A methionine jutting from a helix marked the binding site on the target, a domain of a copper-transporting ATPase. The binder was a nanobody of 124 residues. All structures here were computed rather than measured, and every change in binding is a prediction model's judgment of that variant's interface.

Target sequence: MSERTLQVNGMTCEGCEASVSRILAAINGVEEVRASAPAGTVTVELSEDVPDEMLRAAVEGAGFSVAGD

Starting nanobody: QVKLEESGGGLVQAGGSLRLSCAASERLSSYFAMAWFRQAPGAEREFVAVIIWRTGKTYYADSVKGRFTISRDNAKVTVYLQMNNLKREDTAVYFCAVFLIFEDGDGLYGYQYWGQGTQVTVSS

Backbone model:
């Protein structure tokens, strides 16, 4: 298992954390998701090599942005 | 319910080429990615390629970079995998997958749908 952290803008409430977590968890190879709106971070635990761009696409699909575009 | 139909698999000699196709049964604005995965006998399913629906950006597993190309038909919900310079190690069942985001009553949810797979066999 590996771990990856993304810097995510736009999460302003607890419901936003749950939404981004559910969306990322739908990606094959994502086992756990920990989102923190106060920190502006999303950490994922991966069971396989998931491309960063898949993770970015999911966050952007939820209406948030990933820093360092 | 989205149904995926893969085609184009078969038997090919090493060094050869094949083109896989995957067509989705519904055109939904909630798609965010379409991808190919593969599973060799006795192995775990592994990522091959992904195309981001709205931007057209593509990403590949290291094992296939430079040999495989994922693309899509803008007029249809269809994605292709062009496989060149095939190796015996590419022998697997190839699965097409789509990833969607839907809003439900308490927020956004992610969903995925998978095809039944198409066999690619690379011989010497």
């Amino acid at each position: 298992m590996s771990e990856r952290t993304l810097q995510v803008n736009g999460m302003t409430c607890e419901g936003c954390e749950a939404s981004v977590s559910r969306i990322l968890a739908a990606i094959n190879g994502v086992e756990e998701v920990r989102a923190s709106a106060p920190a502006g971070t999303v950490t994922v635990e991966l069971s396989e090599d998931v491309p960063d761009e898949m993770l970015r696409a999911a966050v952007e699909g939820a209406g948030f942005s990933v820093a360092g575009d | 319910q989205v149904k995926l139909e893969e085609s184009g698999g078969g038997l090919v000699q090493a060094g050869g080429s094949l083109r896989l196709s995957c067509a989705a049964s519904e055109r939904l604005s909630s798609y965010f990615a379409m991808a190919w995965f593969r599973q060799a006998p006795g192995a775990e399913r592994e990522f091959v390629a992904v195309i981001i629906w709205r931007t057209g950006k593509t990403y590949y597993a290291d094992s296939v970079k430079g040999r495989f190309t994922i693309s899509r038909d803008n007029a249809k919900v269809t994605v292709y995998l062009q496989m060149n310079n095939l190796k015996r190690e590419d022998t697997a069942v190839y699965f097409c997958a789509v990833f969607l985001i839907f809003e439900d009553g308490d927020g956004l949810y992610g969903y995925q749908y998978w095809g039944q797979g198409t066999q690619v066999t690379v011989s010497s």

Residues are numbered sequentially along each chain, not by an antibody convention. The site spanned two helical stretches of the target, one bearing S19, R22, I23 and A26, the other running from E53 past that methionine, M54, to A62. The target's P51, I27 and N28 lay in adjoining loops. Each mutant was made from the best design so far, the parent sequence, and compared with it.

The first mutant combined G107->T and Y111->S in the binder's CDR3. G107 had grazed the target's S19 and R22, and Y111 had grazed its A26. The predicted consequence was greatly weakened binding, and both substitutions were dropped. No reliable pose emerged. Threonine may have restricted the loop, or the tyrosine ring may have supported it, but the effects could not be separated.

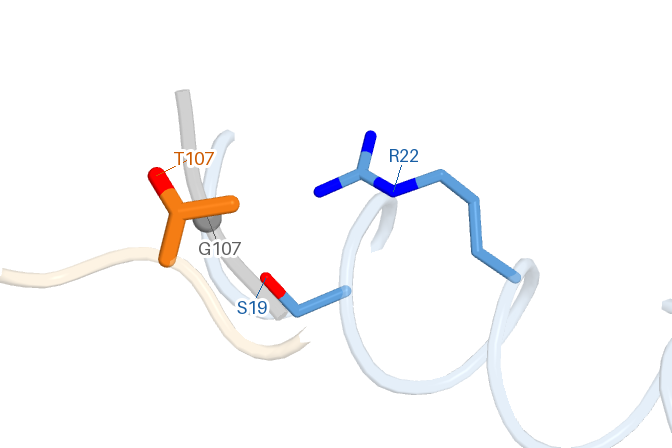
G107->T beside the target's S19 and R22, with the old side chain gray, the new one orange and target residues blue. Throughout, dashed lines are the polar contacts of just the one model drawn; the text goes by what most predictions agree on, which may be fewer bonds.

G107->L changed the same glycine, at the edge of the target's S19 and R22, on its own. When binding was modelled, the substitution hurt, and the parent sequence stayed. The mutant could not be placed with confidence. Glycine can adopt backbone angles that other residues resist, and the loop may have needed that freedom.

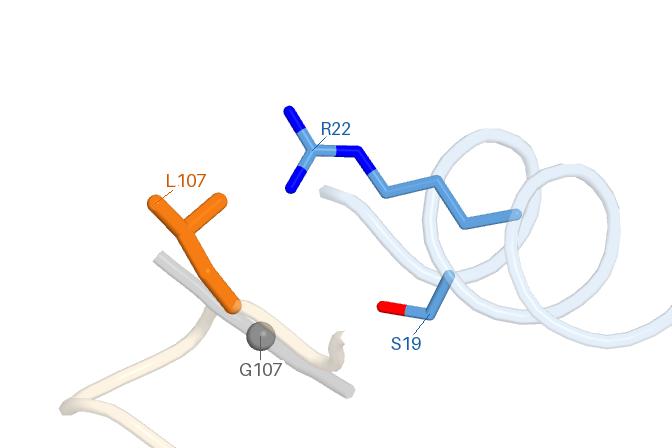
G107->L near the target's S19 and R22.

Near the start of CDR3, F99->P replaced a ring that had rested on the target's M54. It made the nanobody a far worse predicted binder and was discarded. With no dependable pose, the cause could only be inferred: proline offers little hydrophobic reach and lacks the backbone NH that helps hold a strand in place.

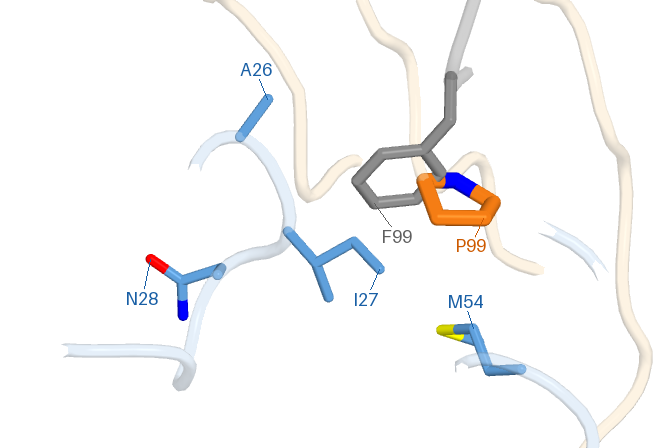
F99->P with the target's A26, I27, N28 and M54.

G110->I put a branched hydrophobic side chain on a CDR3 glycine that had brushed the target's R22, I23 and A26. The computed result was much weaker binding, so the glycine remained. The complex had no trustworthy arrangement. Light contact by a glycine need not mean spare room, since its backbone may already lie close to the helix.

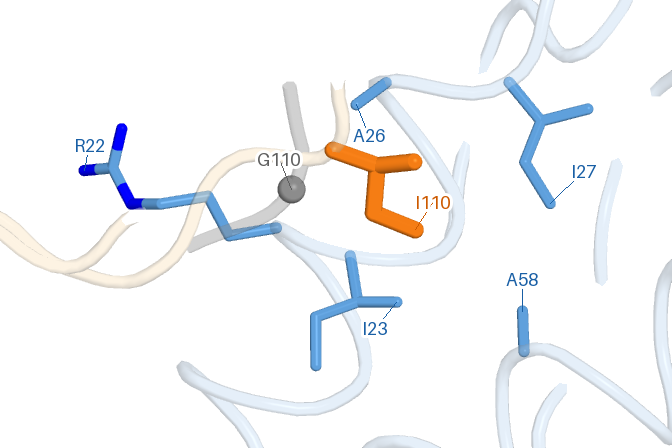
G110->I among the target's R22, I23, A26, I27 and A58.

The binder's I101, also in CDR3, had lain against the target's I23 and G61, spanning the helices. I101->F was evaluated, hurt predicted binding and was set aside. Its pose was uncertain. Phenylalanine is hydrophobic too, but its broad, rigid ring probably suited this space less well than an aliphatic chain.

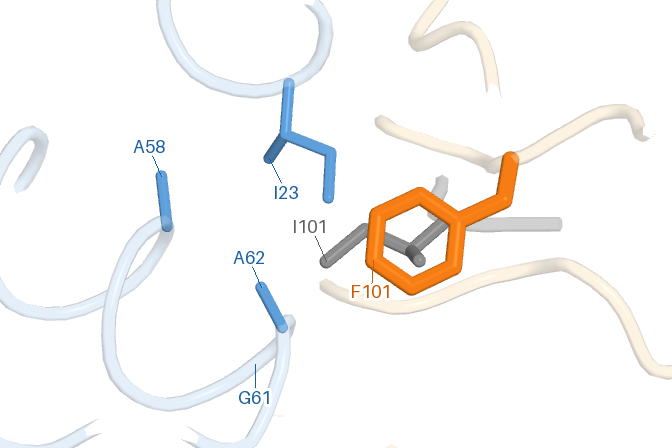
I101->F with the target's I23, A58, G61 and A62.

F99->G removed the binder's ring from the target's M54 altogether. The model expected this mutant to bind far worse, and it was not kept. No clear binding geometry resulted. Glycine and proline have opposite effects on flexibility, so their shared outcome suggested a need for a substantial hydrophobic side chain on a regular backbone.

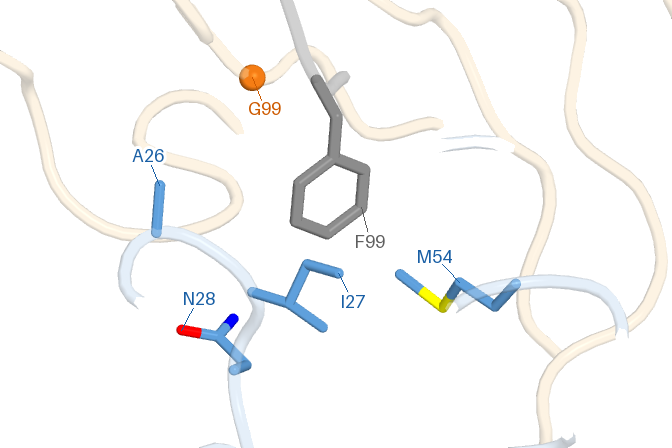
F99->G with the target's A26, I27, N28 and M54.

G110->R introduced a long, positive side chain where the binder had only skimmed the target's R22, I23 and A26. Sharply weakened binding was the predicted consequence, and the parent sequence stood. The pose was again unreliable. Repulsion from R22 was possible, but uncharged isoleucine had also fared very poorly, making bulk the simpler explanation.

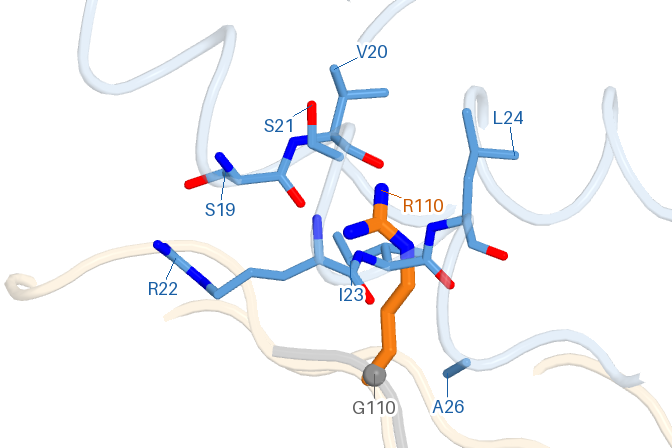
G110->R beside the target helix carrying S19, R22, I23 and A26.

G107->D placed a negative charge on the binder where glycine had lightly touched the target's S19 and R22. In the computed evaluation it hurt binding, and it was dropped. No well-defined complex appeared, although aspartate could in principle pair with arginine. Because acidic and hydrophobic replacements both lost ground, glycine's flexibility or smallness seemed to matter most.

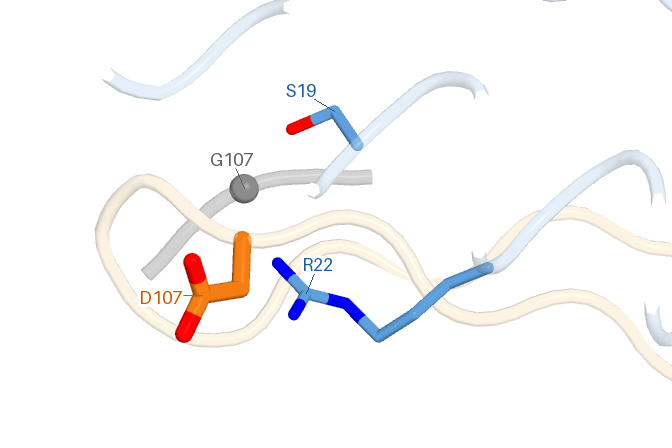
G107->D near the target's S19 and R22.

G110->S added only a small polar group at the binder's glancing contact with the target's R22, I23 and A26. It made the nanobody bind worse in the prediction, and glycine was retained. The pose remained doubtful, but the penalty was milder than for isoleucine or arginine, as expected of a tight spot where any side chain costs something and larger ones cost more.

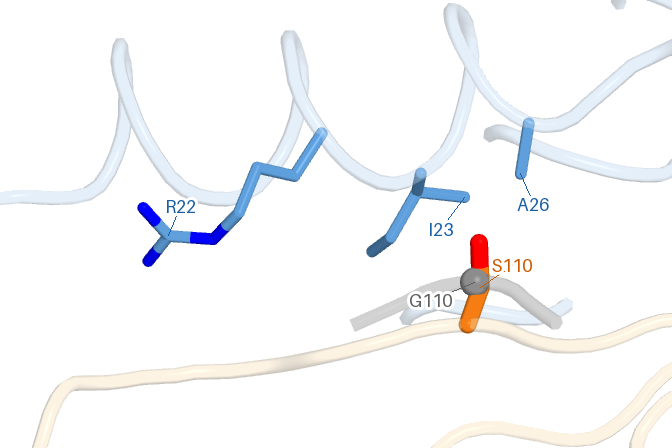
G110->S with the target's R22, I23 and A26.

I101->V shortened by one carbon the binder side chain that had met the target's I23 and G61. Predicted binding was essentially preserved, and the parent sequence was unchanged. Valine still reached I23 but no longer pressed on G61. This position apparently accepted a smaller aliphatic group more readily than an aromatic one.

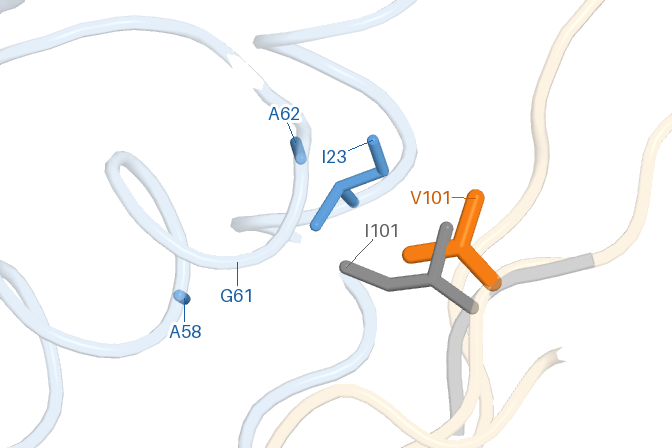
I101->V with the target's I23, A58, G61 and A62.

One mutant paired V50->A in CDR2 with L108->F in CDR3. V50 had touched the target's M54, while L108 had nestled against S19, I23 and A62 and made backbone hydrogen bonds to S19 and R22. Together the substitutions hurt modelled binding, and neither was kept. No convincing pose was found. Lost packing on M54, crowding by the new ring, or both could have been responsible.

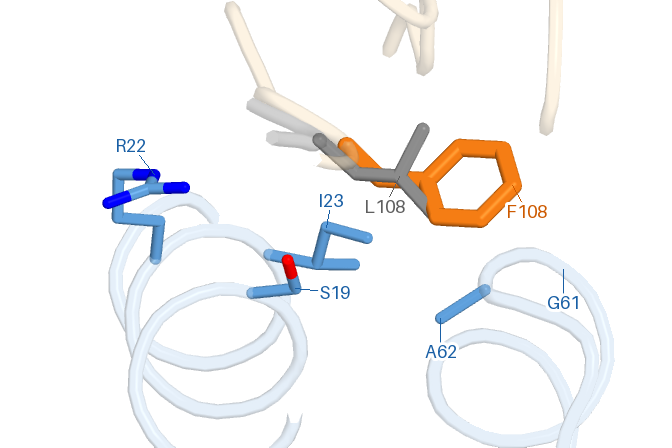
L108->F with the target's S19, R22, I23, G61 and A62.

In CDR1, A33->I enlarged a binder residue that had made no consistent contact with the target. The mutant was predicted to bind better and became the parent sequence. I33 packed against the target's M54 and A57. The binder's F99 left M54 for I23, A26 and I27, and its F32 lost contact with A58. Isoleucine probably filled a hydrophobic gap that alanine had been too short to reach, with its neighbors adjusting around it.

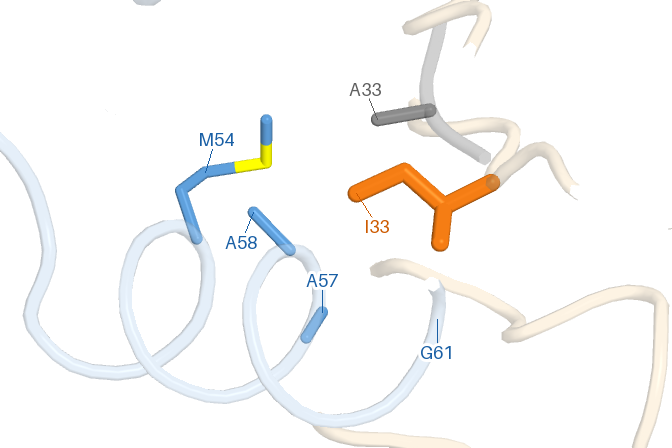
A33->I with the target's M54, A57, A58 and G61.

F99->L was made on this background, where the binder's ring lay against the target's I23, A26, I27 and A58. The computed consequence was stronger binding, and the substitution was carried forward. Leucine kept only I27 and A58, but elsewhere the binder's I33 reached A58, F37 reached P51 and V50 reached E53. Unlike glycine or proline, leucine retained hydrophobic bulk, and being smaller than phenylalanine it may have let the surfaces settle closer.

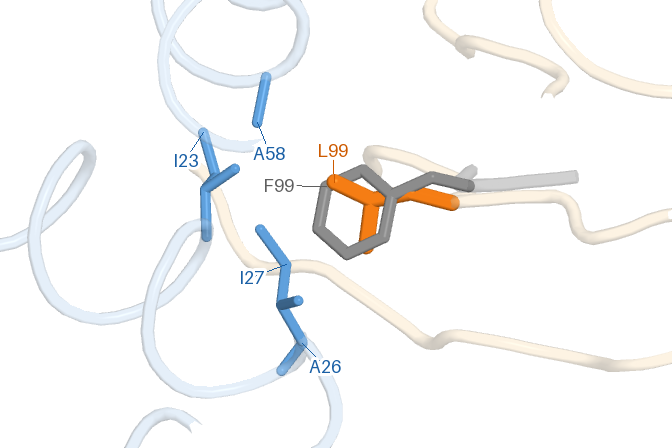
F99->L with the target's I23, A26, I27 and A58.

I101->L moved the branch point of a binder side chain that now contacted the target's I23, G61 and A62. On evaluation it neither helped nor hurt predicted binding appreciably, so isoleucine stayed. Leucine held the same partners, although the binder's D104 lost a salt bridge to the target's R22 and its L108 slipped off S19. As with valine, a modest aliphatic side chain seemed sufficient.

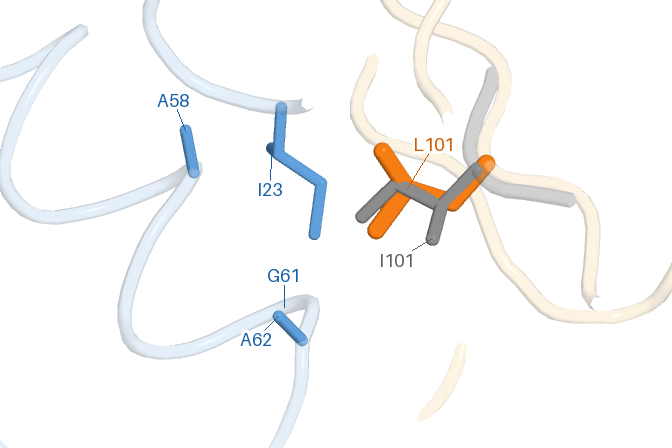
I101->L with the target's I23, A58, G61 and A62.

D106->G removed an acidic CDR3 side chain that, in this parent sequence, only brushed the target's S19 and R22. The nanobody was expected to bind far worse, and the mutant was discarded. The pose shifted, leaving G106 faintly touching the target's N28. The binder's K57 met E60 and its Y109 met I27, but its D62 approached the like-charged E53, and the contacts that had arrived with L99 disappeared. Aspartate may have mattered chiefly by holding the loop in shape.

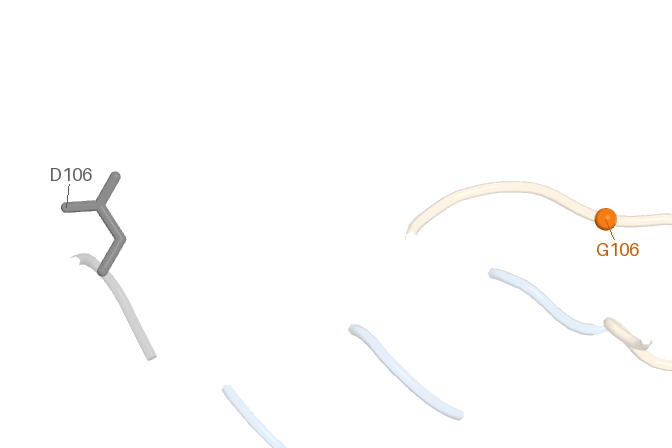
D106->G, with no target residue close enough to be drawn.

In CDR2, I52->M altered a binder residue that had leaned on the target's A57 and E60. The predicted effect was weakened binding, and the parent sequence stood. Methionine kept both partners, while the salt bridge between the binder's D104 and the target's R22 was lost. That loss had also accompanied the neutral I101->L, so the contacts did not clearly explain the result.

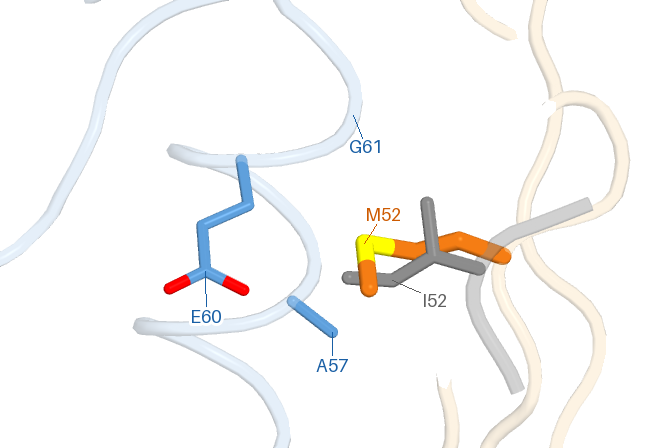
I52->M with the target's A57, E60 and G61.

D104->E lengthened the acidic CDR3 side chain that formed this salt bridge with the target's R22. When modelled, it helped binding, and it entered the parent sequence. E104 made no persistent contact with the target, so the contacts offered no reason for the gain. The salt bridge, at least, appeared dispensable.

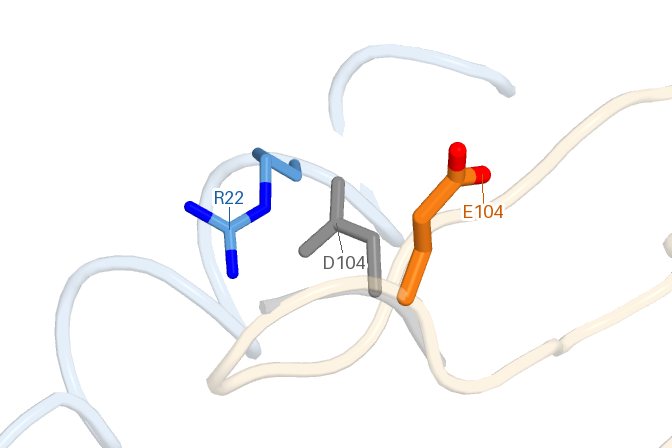
D104->E and the target's R22.

Y111->E and Q112->L were made together late in CDR3. Y111 had grazed the target's A26, and Q112 had hydrogen-bonded to the backbone of its N28. The pair made the nanobody a better predicted binder, and both were kept. E111 still only skirted A26, while L112 packed against N28. Packing may have served this rim better than an exposed hydrogen bond, and glutamate may have suited a largely solvent-facing position, but neither substitution could be credited alone.

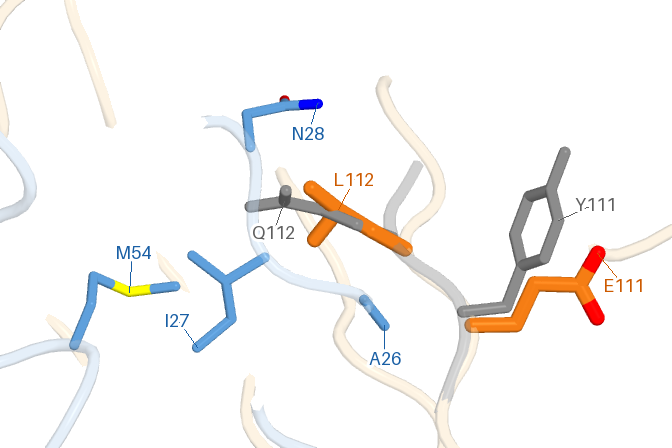
Y111->E and Q112->L with the target's A26, I27, N28 and M54.

That mutant was the best design overall, carrying A33->I, F99->L, D104->E, Y111->E and Q112->L. Its predicted binding was far better than that of the starting nanobody, and its interface was modelled with confidence.

Final nanobody: QVKLEESGGGLVQAGGSLRLSCAASERLSSYFIMAWFRQAPGAEREFVAVIIWRTGKTYYADSVKGRFTISRDNAKVTVYLQMNNLKREDTAVYFCAVLLIFEEGDGLYGELYWGQGTQVTVSS

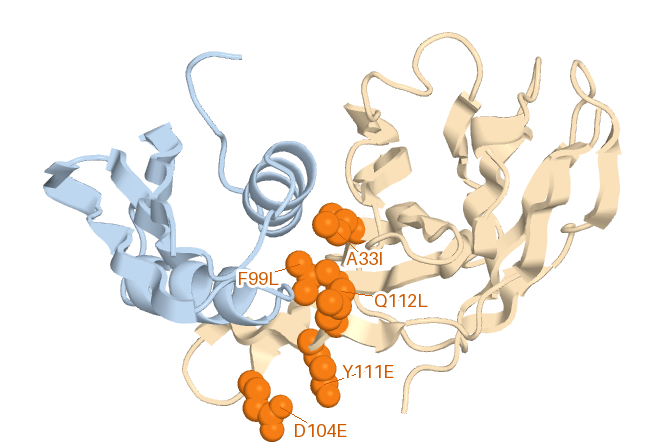
The final complex, with the target pale blue, the binder pale orange and the side chains that differ from the start as orange spheres.

For this target, the predictions favored a hydrophobic center built from medium-sized aliphatic side chains. The binder's I33 covered the target's M54, A57 and A58, its L99 met I27 and A58, and its I101 met I23, G61 and A62, with valine or leucine serving about equally at 101. The binder's F37, F47 and V50 further enclosed M54, and isoleucine was preferred to methionine at 52.

Polar contacts lined the edges of the final model. The binder's R54, K57 and Y59 engaged the target's E60, and its W114 hydrogen-bonded to N28, though none was varied. The binder's L108 held the target's S19 and R22 through backbone hydrogen bonds, and Y109 lay against R22. Glutamate was favored over aspartate at binder position 104, and E111 and L112 were favored as a pair.

The predictions argued against glycine or proline at binder position 99, phenylalanine at 101, glycine at 106, and every replacement tried for G107 and G110. They favored filling the hydrophobic space over the target's M54 and A57 while preserving the CDR3 residues that probably shaped the loop, even where those residues hardly touched the target.